# Shaping a nanobody against a MORN repeat protein

Our target is a MORN repeat variant from Sphingobacteriaceae, and the sequence here may be just one domain of the protein. The site we are looking at combines strands rich in isoleucine, the loops beside them, and a helical stretch carrying both acidic and hydrophobic side chains.

Here is the target: MKNIFTKSFSRAGISLLFLLSLSIQANAQRFRGKIEYYSSVFPSEDGKIKSINGTRIEYYNSVFKSEDGKVKTIGDKRVEYYNSVFPSENGKIKSIGDIKIEYYNSVFKSEDGKIKSIGNIKFEYNNTGSQKSDGKIKSIVNENEDRESEDALDTYYFIEKLNCQ

And here is the starting binder, a nanobody of 113 residues: QVQLQESGGGLVQPGGSLRLSCAASGTTSFGFLVGWYRQAPGKERELVASINLINRTYYAESVEGRFTISRDNVKNTLYLQMNSLKPEDTAMYYCRDVVSGSWGQGTQVTVSS

Predicted structure:
């Protein structure tokens, strides 16, 4: 999958499938539209996404290393983060506004630390022992509407992008 | 619980325009992933247009260029501007907040000469 947008979690299990550059093209272009970046004297935001299609993104500027540079708001919605003993979710986005994001805490590496749900939309991953498809999204559970699955996937990759900045 | 109320439907002649509104309550997350669906008599419900948190929009091929989805986050309201209406656009139109799974009750649009 060539991408775009795809973000990176930290190597310690926040990352998801960030691999495949930008392509471009349908998959790499999950962030299609006008993207603007900060050019700032403050390291906490310099080089990070300032807006996407007019939706502004703001970052914490904090003396506390654990929160400095993390996304603070997306448009008018506040972003909160897990503070957890479980590495699978610690430091990752917990909520955007009143929509909660949950992550798998699993013995299976193919799903551990990956997004489990965004509100009522649930994500399931291949975990069959096959290296080629393991860790890729198997299904999106939201009334089984194909178009809603494509929109949900845009949201999924956007959140993954933010978790990796 | 998110509650959605549509308005703005009605009877209009071919070539006319209507603007649908959907007011949301019970959430601060409205506009995260929201859309308009329609269901014509004897047909399956279909997505007409959607807009997400980062203002990315989608339109069904049958309405692209004629319909415009937008939202007002201050009023917690989703809009559908429908121009150049055709008899084939006759349907019950529903607002949906995809992430919460909520649907509105629907508003009827009838395009007839």
């Amino acid at each position: 999958m060539k991408n775009i947008f795809t973000k990176s979690f930290s190597r310690a299990g926040i990352s998801l499938l960030f691999l495949l550059s930008l392509s471009i093209q349908a998959n790499a272009q999950r962030f299609r539209g006008k993207i603007e970046y900060y050019s700032s004297v403050f390291p906490s935001e310099d080089g990070k996404i300032k807006s996407i299609n007019g939706t502004r993104i703001e970052y914490y500027n904090s003396v506390f290393k654990s929160e400095d540079g993390k996304v603070k708001t997306i448009g008018d919605k506040r972003v909160e983060y897990y503070n957890s003993v479980f590495p699978s979710e610690n430091g990752k986005i917990k909520s955007i506004g009143d929509i909660k994001i949950e992550y798998y805490n699993s013995v299976f590496k193919s799903e551990d630390g990956k997004i489990k749900s965004i509100g009522n939309i649930k994500f399931e991953y291949n975990n069959t022992g096959s290296q080629k498809s393991d860790g890729k999204i198997k299904s999106i559970v939201n009334e089984n509407e194909d178009r809603e699955s494509e929109d949900a996937l845009d949201t999924y990759y956007f959140i993954e992008k933010l978790n990796c900045q | 619980q998110v509650q959605l109320q549509e308005s703005g439907g009605g009877l209009v002649q071919p070539g006319g325009s209507l603007r649908l509104s959907c007011a949301a309550s019970g959430t601060t997350s409205f506009g995260f992933l929201v859309g308009w669906y329609r269901q014509a008599p004897g047909k399956e419900r279909e997505l007409v247009a959607s807009i997400n948190l980062i203002n990315r929009t989608y339109y069904a091929e049958s309405v692209e260029g004629r319909f415009t989805i937008s939202r007002d986050n201050v009023k917690n309201t989703l809009y559908l501007q429908m121009n150049s209406l055709k008899p084939e656009d006759t349907a019950m139109y529903y607002c949906r907040d995809v992430v919460s799974g909520s649907w509105g009750q629907g508003t009827q649009v009838t395009v007839s000469s």

Residues are numbered sequentially along each chain, not by an antibody scheme. Every structure and every change in binding you will meet is a computed prediction, with no measurement behind it. Each round makes substitutions in the best design so far and is compared with that design.

## Around the three binding loops

Round 1 combines Tyr58Gln in CDR2 with Val99Thr and Ser100Ala in CDR3. The binder's Tyr58 rests against target Arg147. Its Val99 touches target Ile99, and both Val99 and Ser100 form backbone hydrogen bonds with target Asn120. The predicted effect is neutral, so we keep the starting design. Gln58 finds a hydrogen bond to target Asp151, Thr99 keeps valine's contacts, and Ala100 only grazes Asn120. Gains and losses may simply cancel.

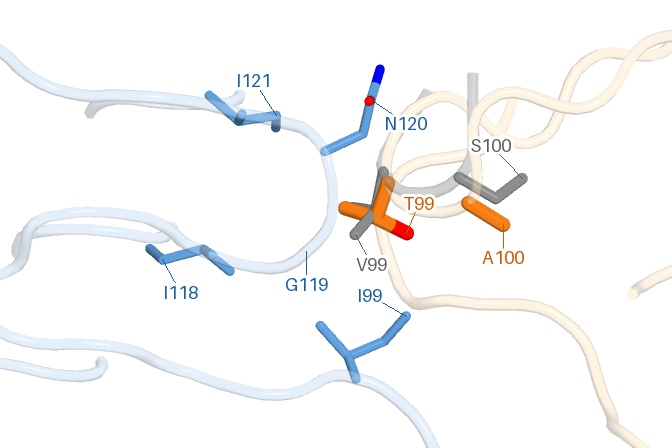
Val99Thr and Ser100Ala near target Ile99, Ile118 and Asn120, with old side chains in gray, new ones in orange and target residues in blue. The close-ups each come from a single predicted structure, whose polar contacts are dashed; the discussion ignores those that don't recur across predictions.

Round 2 brings Phe30Trp and Phe32His in CDR1, with Ser50Gly in CDR2. The binder's Phe30 just brushes target Lys77, while its Phe32 sits among target Ile96, Ile99, Ile118 and Thr155. Ser50 hydrogen-bonds to target Asp151. Here the predicted effect is strongly negative, and the binder has no reliable placement. A polar histidine among isoleucines is a plausible cause, but we cannot separate the three substitutions.

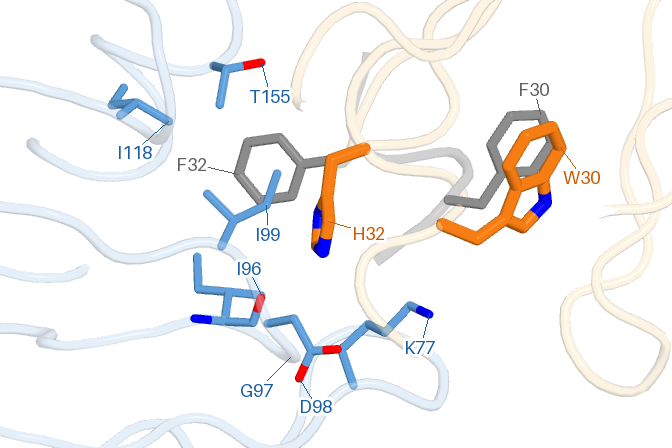
Phe32His and Phe30Trp, with target Lys77, Ile96, Ile99 and Ile118.

In round 3, we have Asn55Leu alone. This CDR2 asparagine lies against target Asn53 and hydrogen-bonds to its backbone. The predicted effect is strongly negative, with no dependable model of the complex. Leucine is similar in size, but its side chain cannot form hydrogen bonds, so this position probably needs asparagine's polar group or the loop shape it supports.

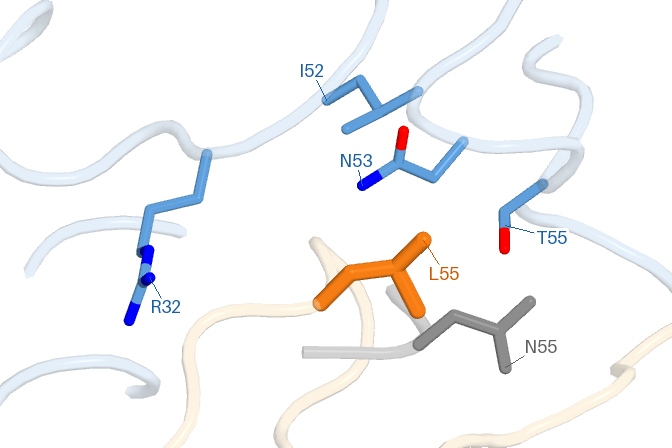
Asn55Leu beside target Ile52, Asn53 and Thr55.

Round 4 joins Phe32Tyr with Ser100Asp and Gly101Pro. The binder's Phe32 occupies the target's isoleucine cluster, Ser100 bonds through its backbone to target Asn120, and Gly101 skims target Asn120 and Glu143. Together they have a strongly negative predicted effect, leaving the binding mode unresolved. Any of them could contribute: a hydroxyl enters a greasy pocket, an acid approaches an acidic surface, and proline restricts the backbone.

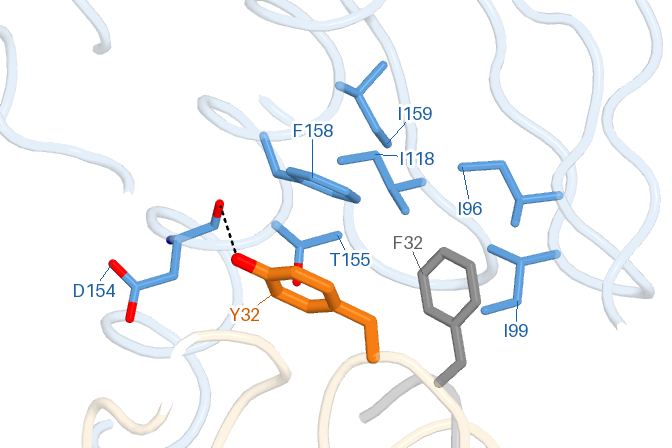
Phe32Tyr among target Ile96, Ile99, Ile118 and Thr155.

## The hydrophobic face and its rim

Round 5 is Leu53Tyr, in CDR2. The leucine touches target Ile74, Lys77 and Phe158, with a backbone hydrogen bond to target Thr55. The predicted effect is about nil, and leucine stays. Tyrosine gives up Ile74, Lys77 and that bond, and leans on target Thr155 and Phe158 instead. There seems to be room for a ring here, but no reward for it.

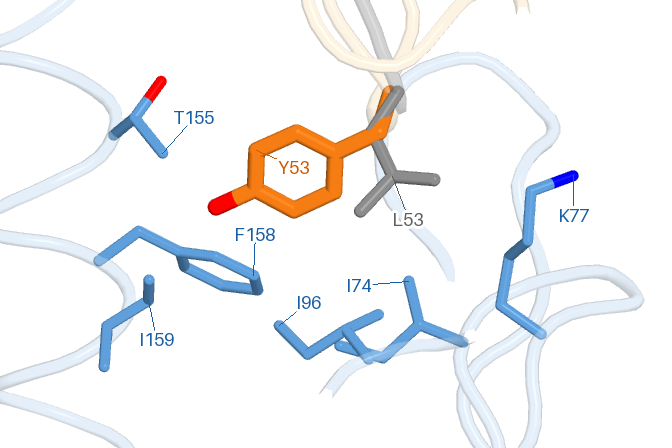
Leu53Tyr near target Ile74, Lys77, Thr155 and Phe158.

Round 6 takes Phe32Tyr by itself, adding a hydroxyl to the ring that meets target Ile96, Ile99, Ile118 and Thr155. Its predicted effect is negative. Tyrosine keeps Ile99 and Ile118 but loses the other two, presumably because the hydroxyl fits poorly in such nonpolar surroundings. The setback is smaller than in round 4, which suggests that the CDR3 substitutions added to the damage there.

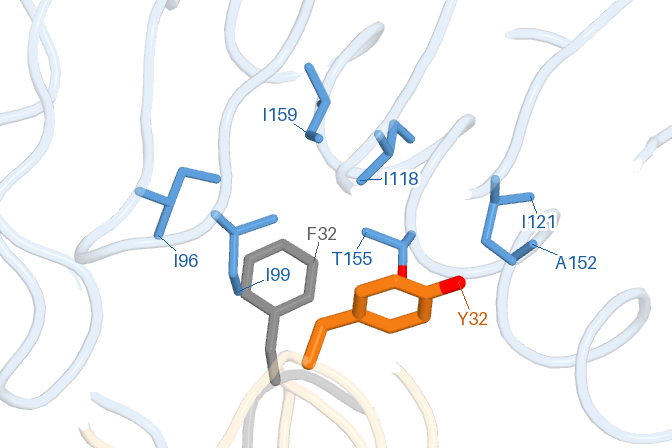
Phe32Tyr with target Ile96, Ile99, Ile118 and Ile121.

For round 7, Ile54Val shortens a CDR2 residue that contacts target Ile52 and Phe158 and makes a backbone hydrogen bond with target Asn53. We get an essentially neutral predicted effect, so isoleucine remains. Valine preserves all these contacts and also touches target Thr55. A slightly smaller branched hydrophobe apparently does the same job.

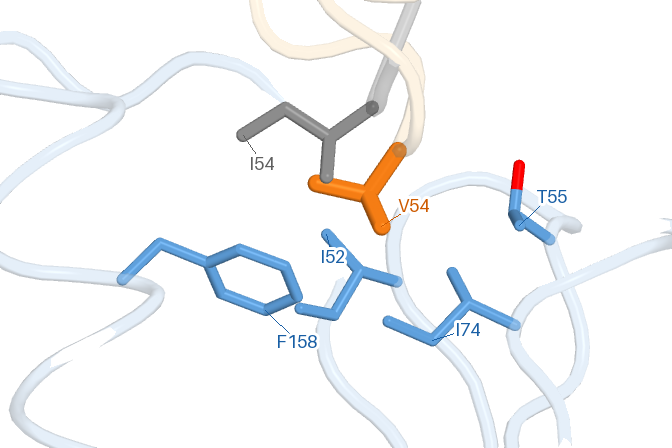
Ile54Val beside target Ile52, Thr55 and Phe158.

Round 8 makes Ser29Tyr, Asn52Tyr and Ile54Lys. The binder's Ser29, in CDR1, hydrogen-bonds to target Asp98 and touches target Ile99. Its Asn52 is only lightly in contact with target Asp154, and Ile54 lies against target Ile52 and Phe158. The predicted effect is heavily negative, and no convincing complex emerges. Two bulky rings and a charge on a hydrophobic patch give us several suspects, none of them isolated.

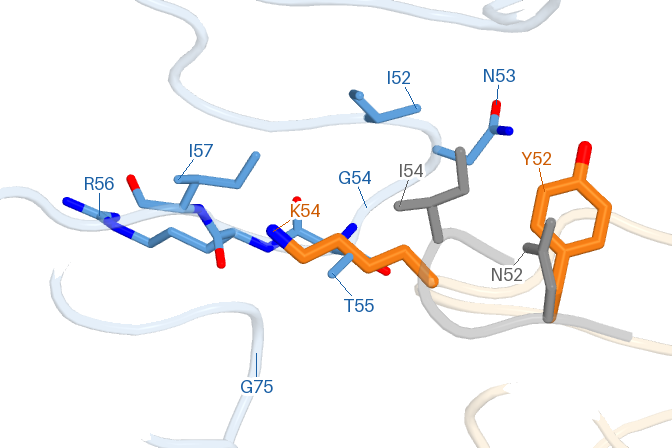
Ile54Lys and Asn52Tyr laid onto the earlier design's pose, near target Ile52, Asn53 and Thr55.

Round 9 changes only the serine that bonds to target Asp98 and touches target Ile99, with Ser29Lys. The predicted effect comes out negative, and the binder's position is uncertain. You might expect lysine to pair with the aspartate, but target Lys77 is also close. Repulsion from it, or the loss of serine's short-range hydrogen bonding, could explain the result.

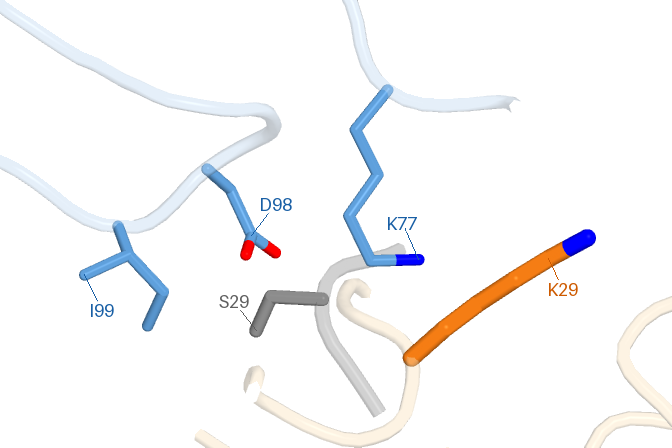
Ser29Lys laid onto the earlier design's pose, with target Lys77, Asp98 and Ile99.

## Where CDR2 meets the target's Arg32 loop

Round 10 is Arg56Gln. The binder's arginine forms a salt bridge with target Asp154 and a hydrogen bond to the backbone of target Arg30, while sitting close to target Arg32. The predicted effect is positive, and this becomes the best design so far.

Gln56 makes only glancing contact with target Phe31, Asn53 and Asp154. Elsewhere, binder Leu33 reaches target Ala152, binder Leu47 reaches target Asp151, and binder Asn52 hydrogen-bonds to target Thr155. Removing the repulsion with Arg32, and letting the binder settle differently, may outweigh the lost salt bridge. So when you judge a charged residue, look at all its neighbors.

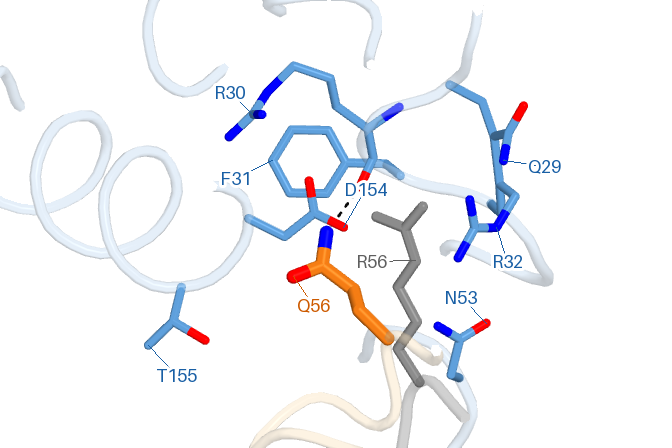
Arg56Gln near target Arg30, Phe31, Arg32 and Asp154.

## CDR3 and the isoleucine cluster

With Gln56 in place, round 11 tries Val99Thr alone. The binder's valine contacts target Ile99 and pairs backbone to backbone with target Asn120. This time the predicted effect is negative. Threonine keeps both interactions and adds target Ile118, but the new contacts of binder Leu33, Leu47 and Asn52 disappear. A hydroxyl may be less welcome here than a methyl. In round 1, different companions and a different background may have hidden that cost.

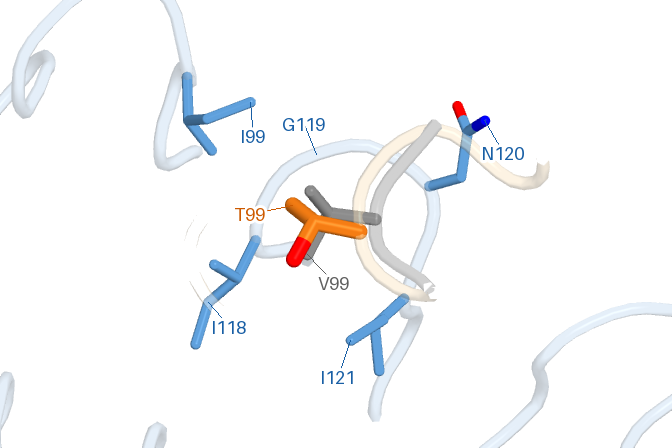
Val99Thr beside target Ile99, Ile118 and Asn120.

Round 12 replaces the same valine, lying against target Ile99 and bonded to Asn120, through Val99Lys. The predicted effect is sharply negative, and the complex cannot be modelled with confidence. Taken with threonine, this suggests a position that prefers a compact nonpolar side chain and copes especially badly with a long, charged one.

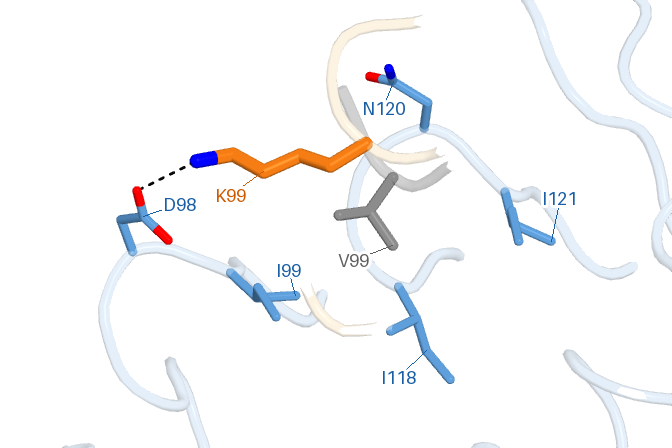
Val99Lys among target Asp98, Ile99, Ile118 and Asn120.

Round 13 is Phe32Leu. In the current design, this binder ring touches target Ile96, Ile99, Ile118, Thr155 and Ile159. The substitution has a negative predicted effect. The binder shifts, and leucine reaches neither Ile118 nor Ile159. Being hydrophobic is apparently not enough: phenylalanine seems to fill the pocket better than leucine, without the polar tip of tyrosine.

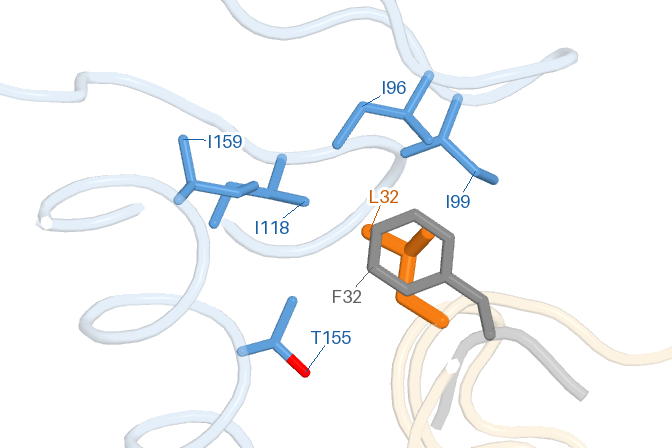
Phe32Leu with the old binder laid onto the new pose, near target Ile96, Ile99, Ile118 and Ile159.

Round 14 alters CDR3 with Arg96Pro, Ser100Asp and Gly101Leu. At this stage the binder's Arg96 only grazes target Asn142, Ser100 has its backbone bond to target Asn120, and Gly101 just skirts Asn120. The predicted effect is strongly negative. The binder moves, Pro96 has no lasting contact, Asp100 loses the bond, and Leu101 meets target Asn144 and Glu145. Even the unchanged binder Val99 loses target Ile99 and its backbone pairing with Asn120. The three together probably distort the loop.

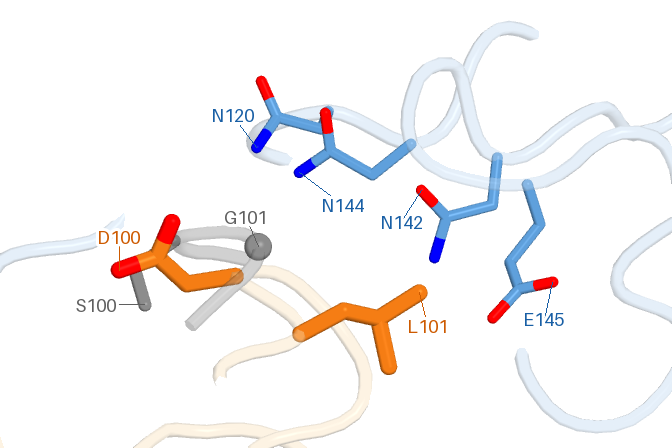
Gly101Leu and Ser100Asp near target Asn120, Asn144 and Glu145.

## The acidic side chains and their surroundings

Round 15 groups Thr28Asp, Asn52Asp and Gln56Ser. The binder's Thr28 brushes target Asp98, its Asn52 hydrogen-bonds to target Thr155, and its Gln56 lightly touches target Phe31, Asn53 and Asp154. For this set the predicted effect is negative. Asp28 now presses against the like-charged Asp98, Asp52 lies near Asp154 without the Thr155 bond, and Ser56 makes little contact. Charge repulsion is a likely reason, though we cannot apportion the blame.

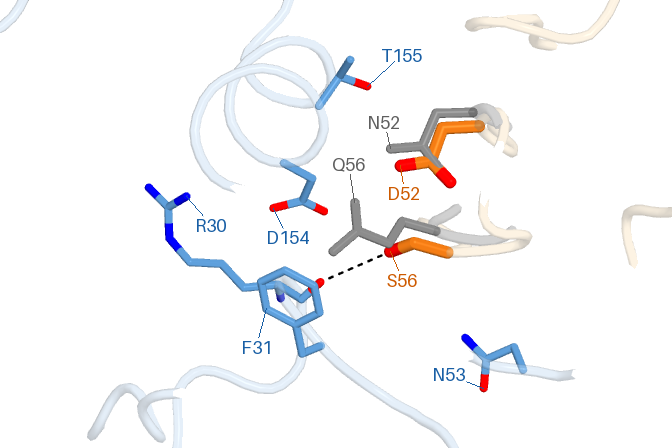
Gln56Ser and Asn52Asp near target Asn53, Asp154 and Thr155.

Round 16 is Val98Arg, at a CDR3 position that has only marginal contact with target Ile121 and Asn142. The predicted effect is positive, and we carry the arginine forward. It forms a salt bridge with target Asp151, while binder Tyr58 gains a hydrogen bond to target Asp154. The likely lesson is that a long, basic side chain can turn an underused position into a partner for the acidic helix.

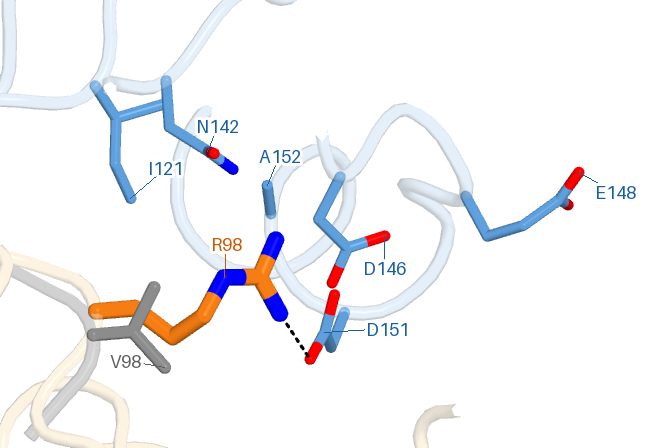
Val98Arg with target Ile121, Asn142, Glu148 and Asp151.

Round 17 combines Leu53Ile, Tyr58Phe and Ser100Arg. The binder's Leu53 touches target Ile74, Ile96 and Phe158, and bonds through its backbone to target Thr55. Tyr58 lies along target Glu150, Asp151 and Asp154, hydrogen-bonding to Asp154, and Ser100 has its backbone bond to target Asn120. Their joint predicted effect is positive, so all three enter the best design so far.

Ile53 keeps its predecessor's contacts except Ile96, and Phe58 retains only Asp151. Arg100 preserves the Asn120 bond, rests against target Ile99 and forms a salt bridge with target Asp98. That bridge is an attractive explanation, but no variant tests it alone.

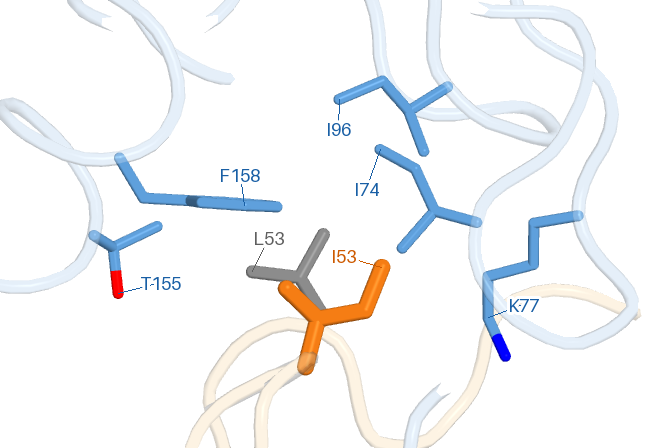
Leu53Ile near target Ile74, Ile96 and Phe158.

Round 18 makes Asn52Leu, Ile53Leu and Arg96Ala. The binder's Asn52 hydrogen-bonds to target Thr155, and its Ile53 touches target Ile74 and Phe158 and bonds to Thr55. Its Arg96 now has a salt bridge with target Glu148. We see a strongly negative predicted effect and keep none of them. The binder shifts: Leu52 lies against target Asp151 and Asp154, Leu53 holds only Ile74, and Ala96 has no stable contact. Since leucine served at position 53 earlier, the lost polar interactions are the likelier cause.

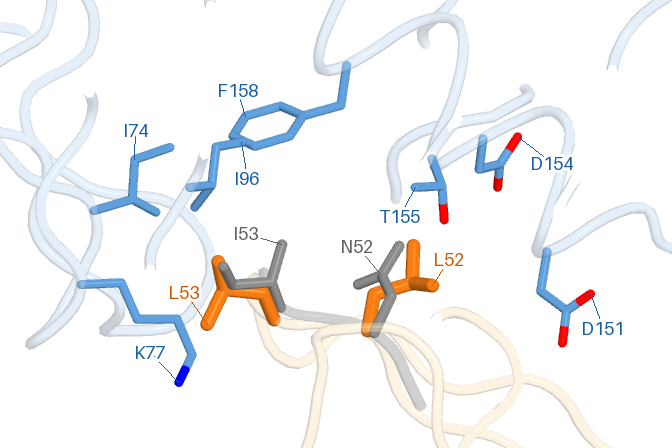
Ile53Leu and Asn52Leu with target Ile74, Asp151, Asp154 and Phe158.

## What this target wants

The best design overall comes from round 17 and carries Leu53Ile, Arg56Gln, Tyr58Phe, Val98Arg and Ser100Arg. Its modelled interface is confident, and its predicted binding is far better than that of the starting design.

Here is its sequence: QVQLQESGGGLVQPGGSLRLSCAASGTTSFGFLVGWYRQAPGKERELVASINIINQTFYAESVEGRFTISRDNVKNTLYLQMNSLKPEDTAMYYCRDRVRGSWGQGTQVTVSS

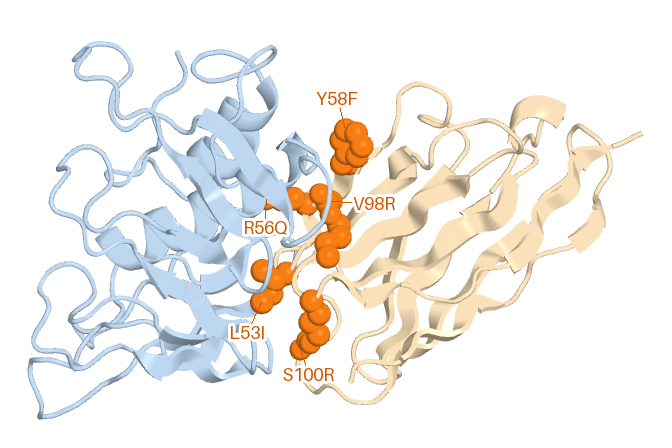
The whole final complex, with the target in pale blue, the binder in pale orange and the side chains that differ from the start as orange spheres.

The predictions favor a closely fitted hydrophobic center. Binder position 32 does best with phenylalanine in the target's isoleucine cluster, and position 99 with valine against target Ile99, its backbone paired with Asn120. Binder positions 53 and 54 cover the patch around target Phe158 and are more forgiving, with tyrosine tolerated at 53 and valine at 54.

Around that center, they favor small polar binder residues: Ser29 at target Asp98, Asn55 at the backbone of target Asn53 and, on weaker evidence, Asn52 at target Thr155. Binder position 56, close to target Arg32, does better with neutral glutamine than with arginine.

In CDR3, they favor arginine facing the target's acids. The clearest case is binder Arg98, which reaches target Glu148 and Asp151 in the final model. Binder Arg96 pairs with target Glu148 and binder Arg100 with target Asp98, though neither was changed alone.

Finally, the predictions argue against polar groups at binder positions 32 and 99, a smaller side chain at 32, leucine at 55 and lysine at 29. More tentatively, since these came only in combinations, they argue against proline in CDR3 and against new acidic residues beside the target's own.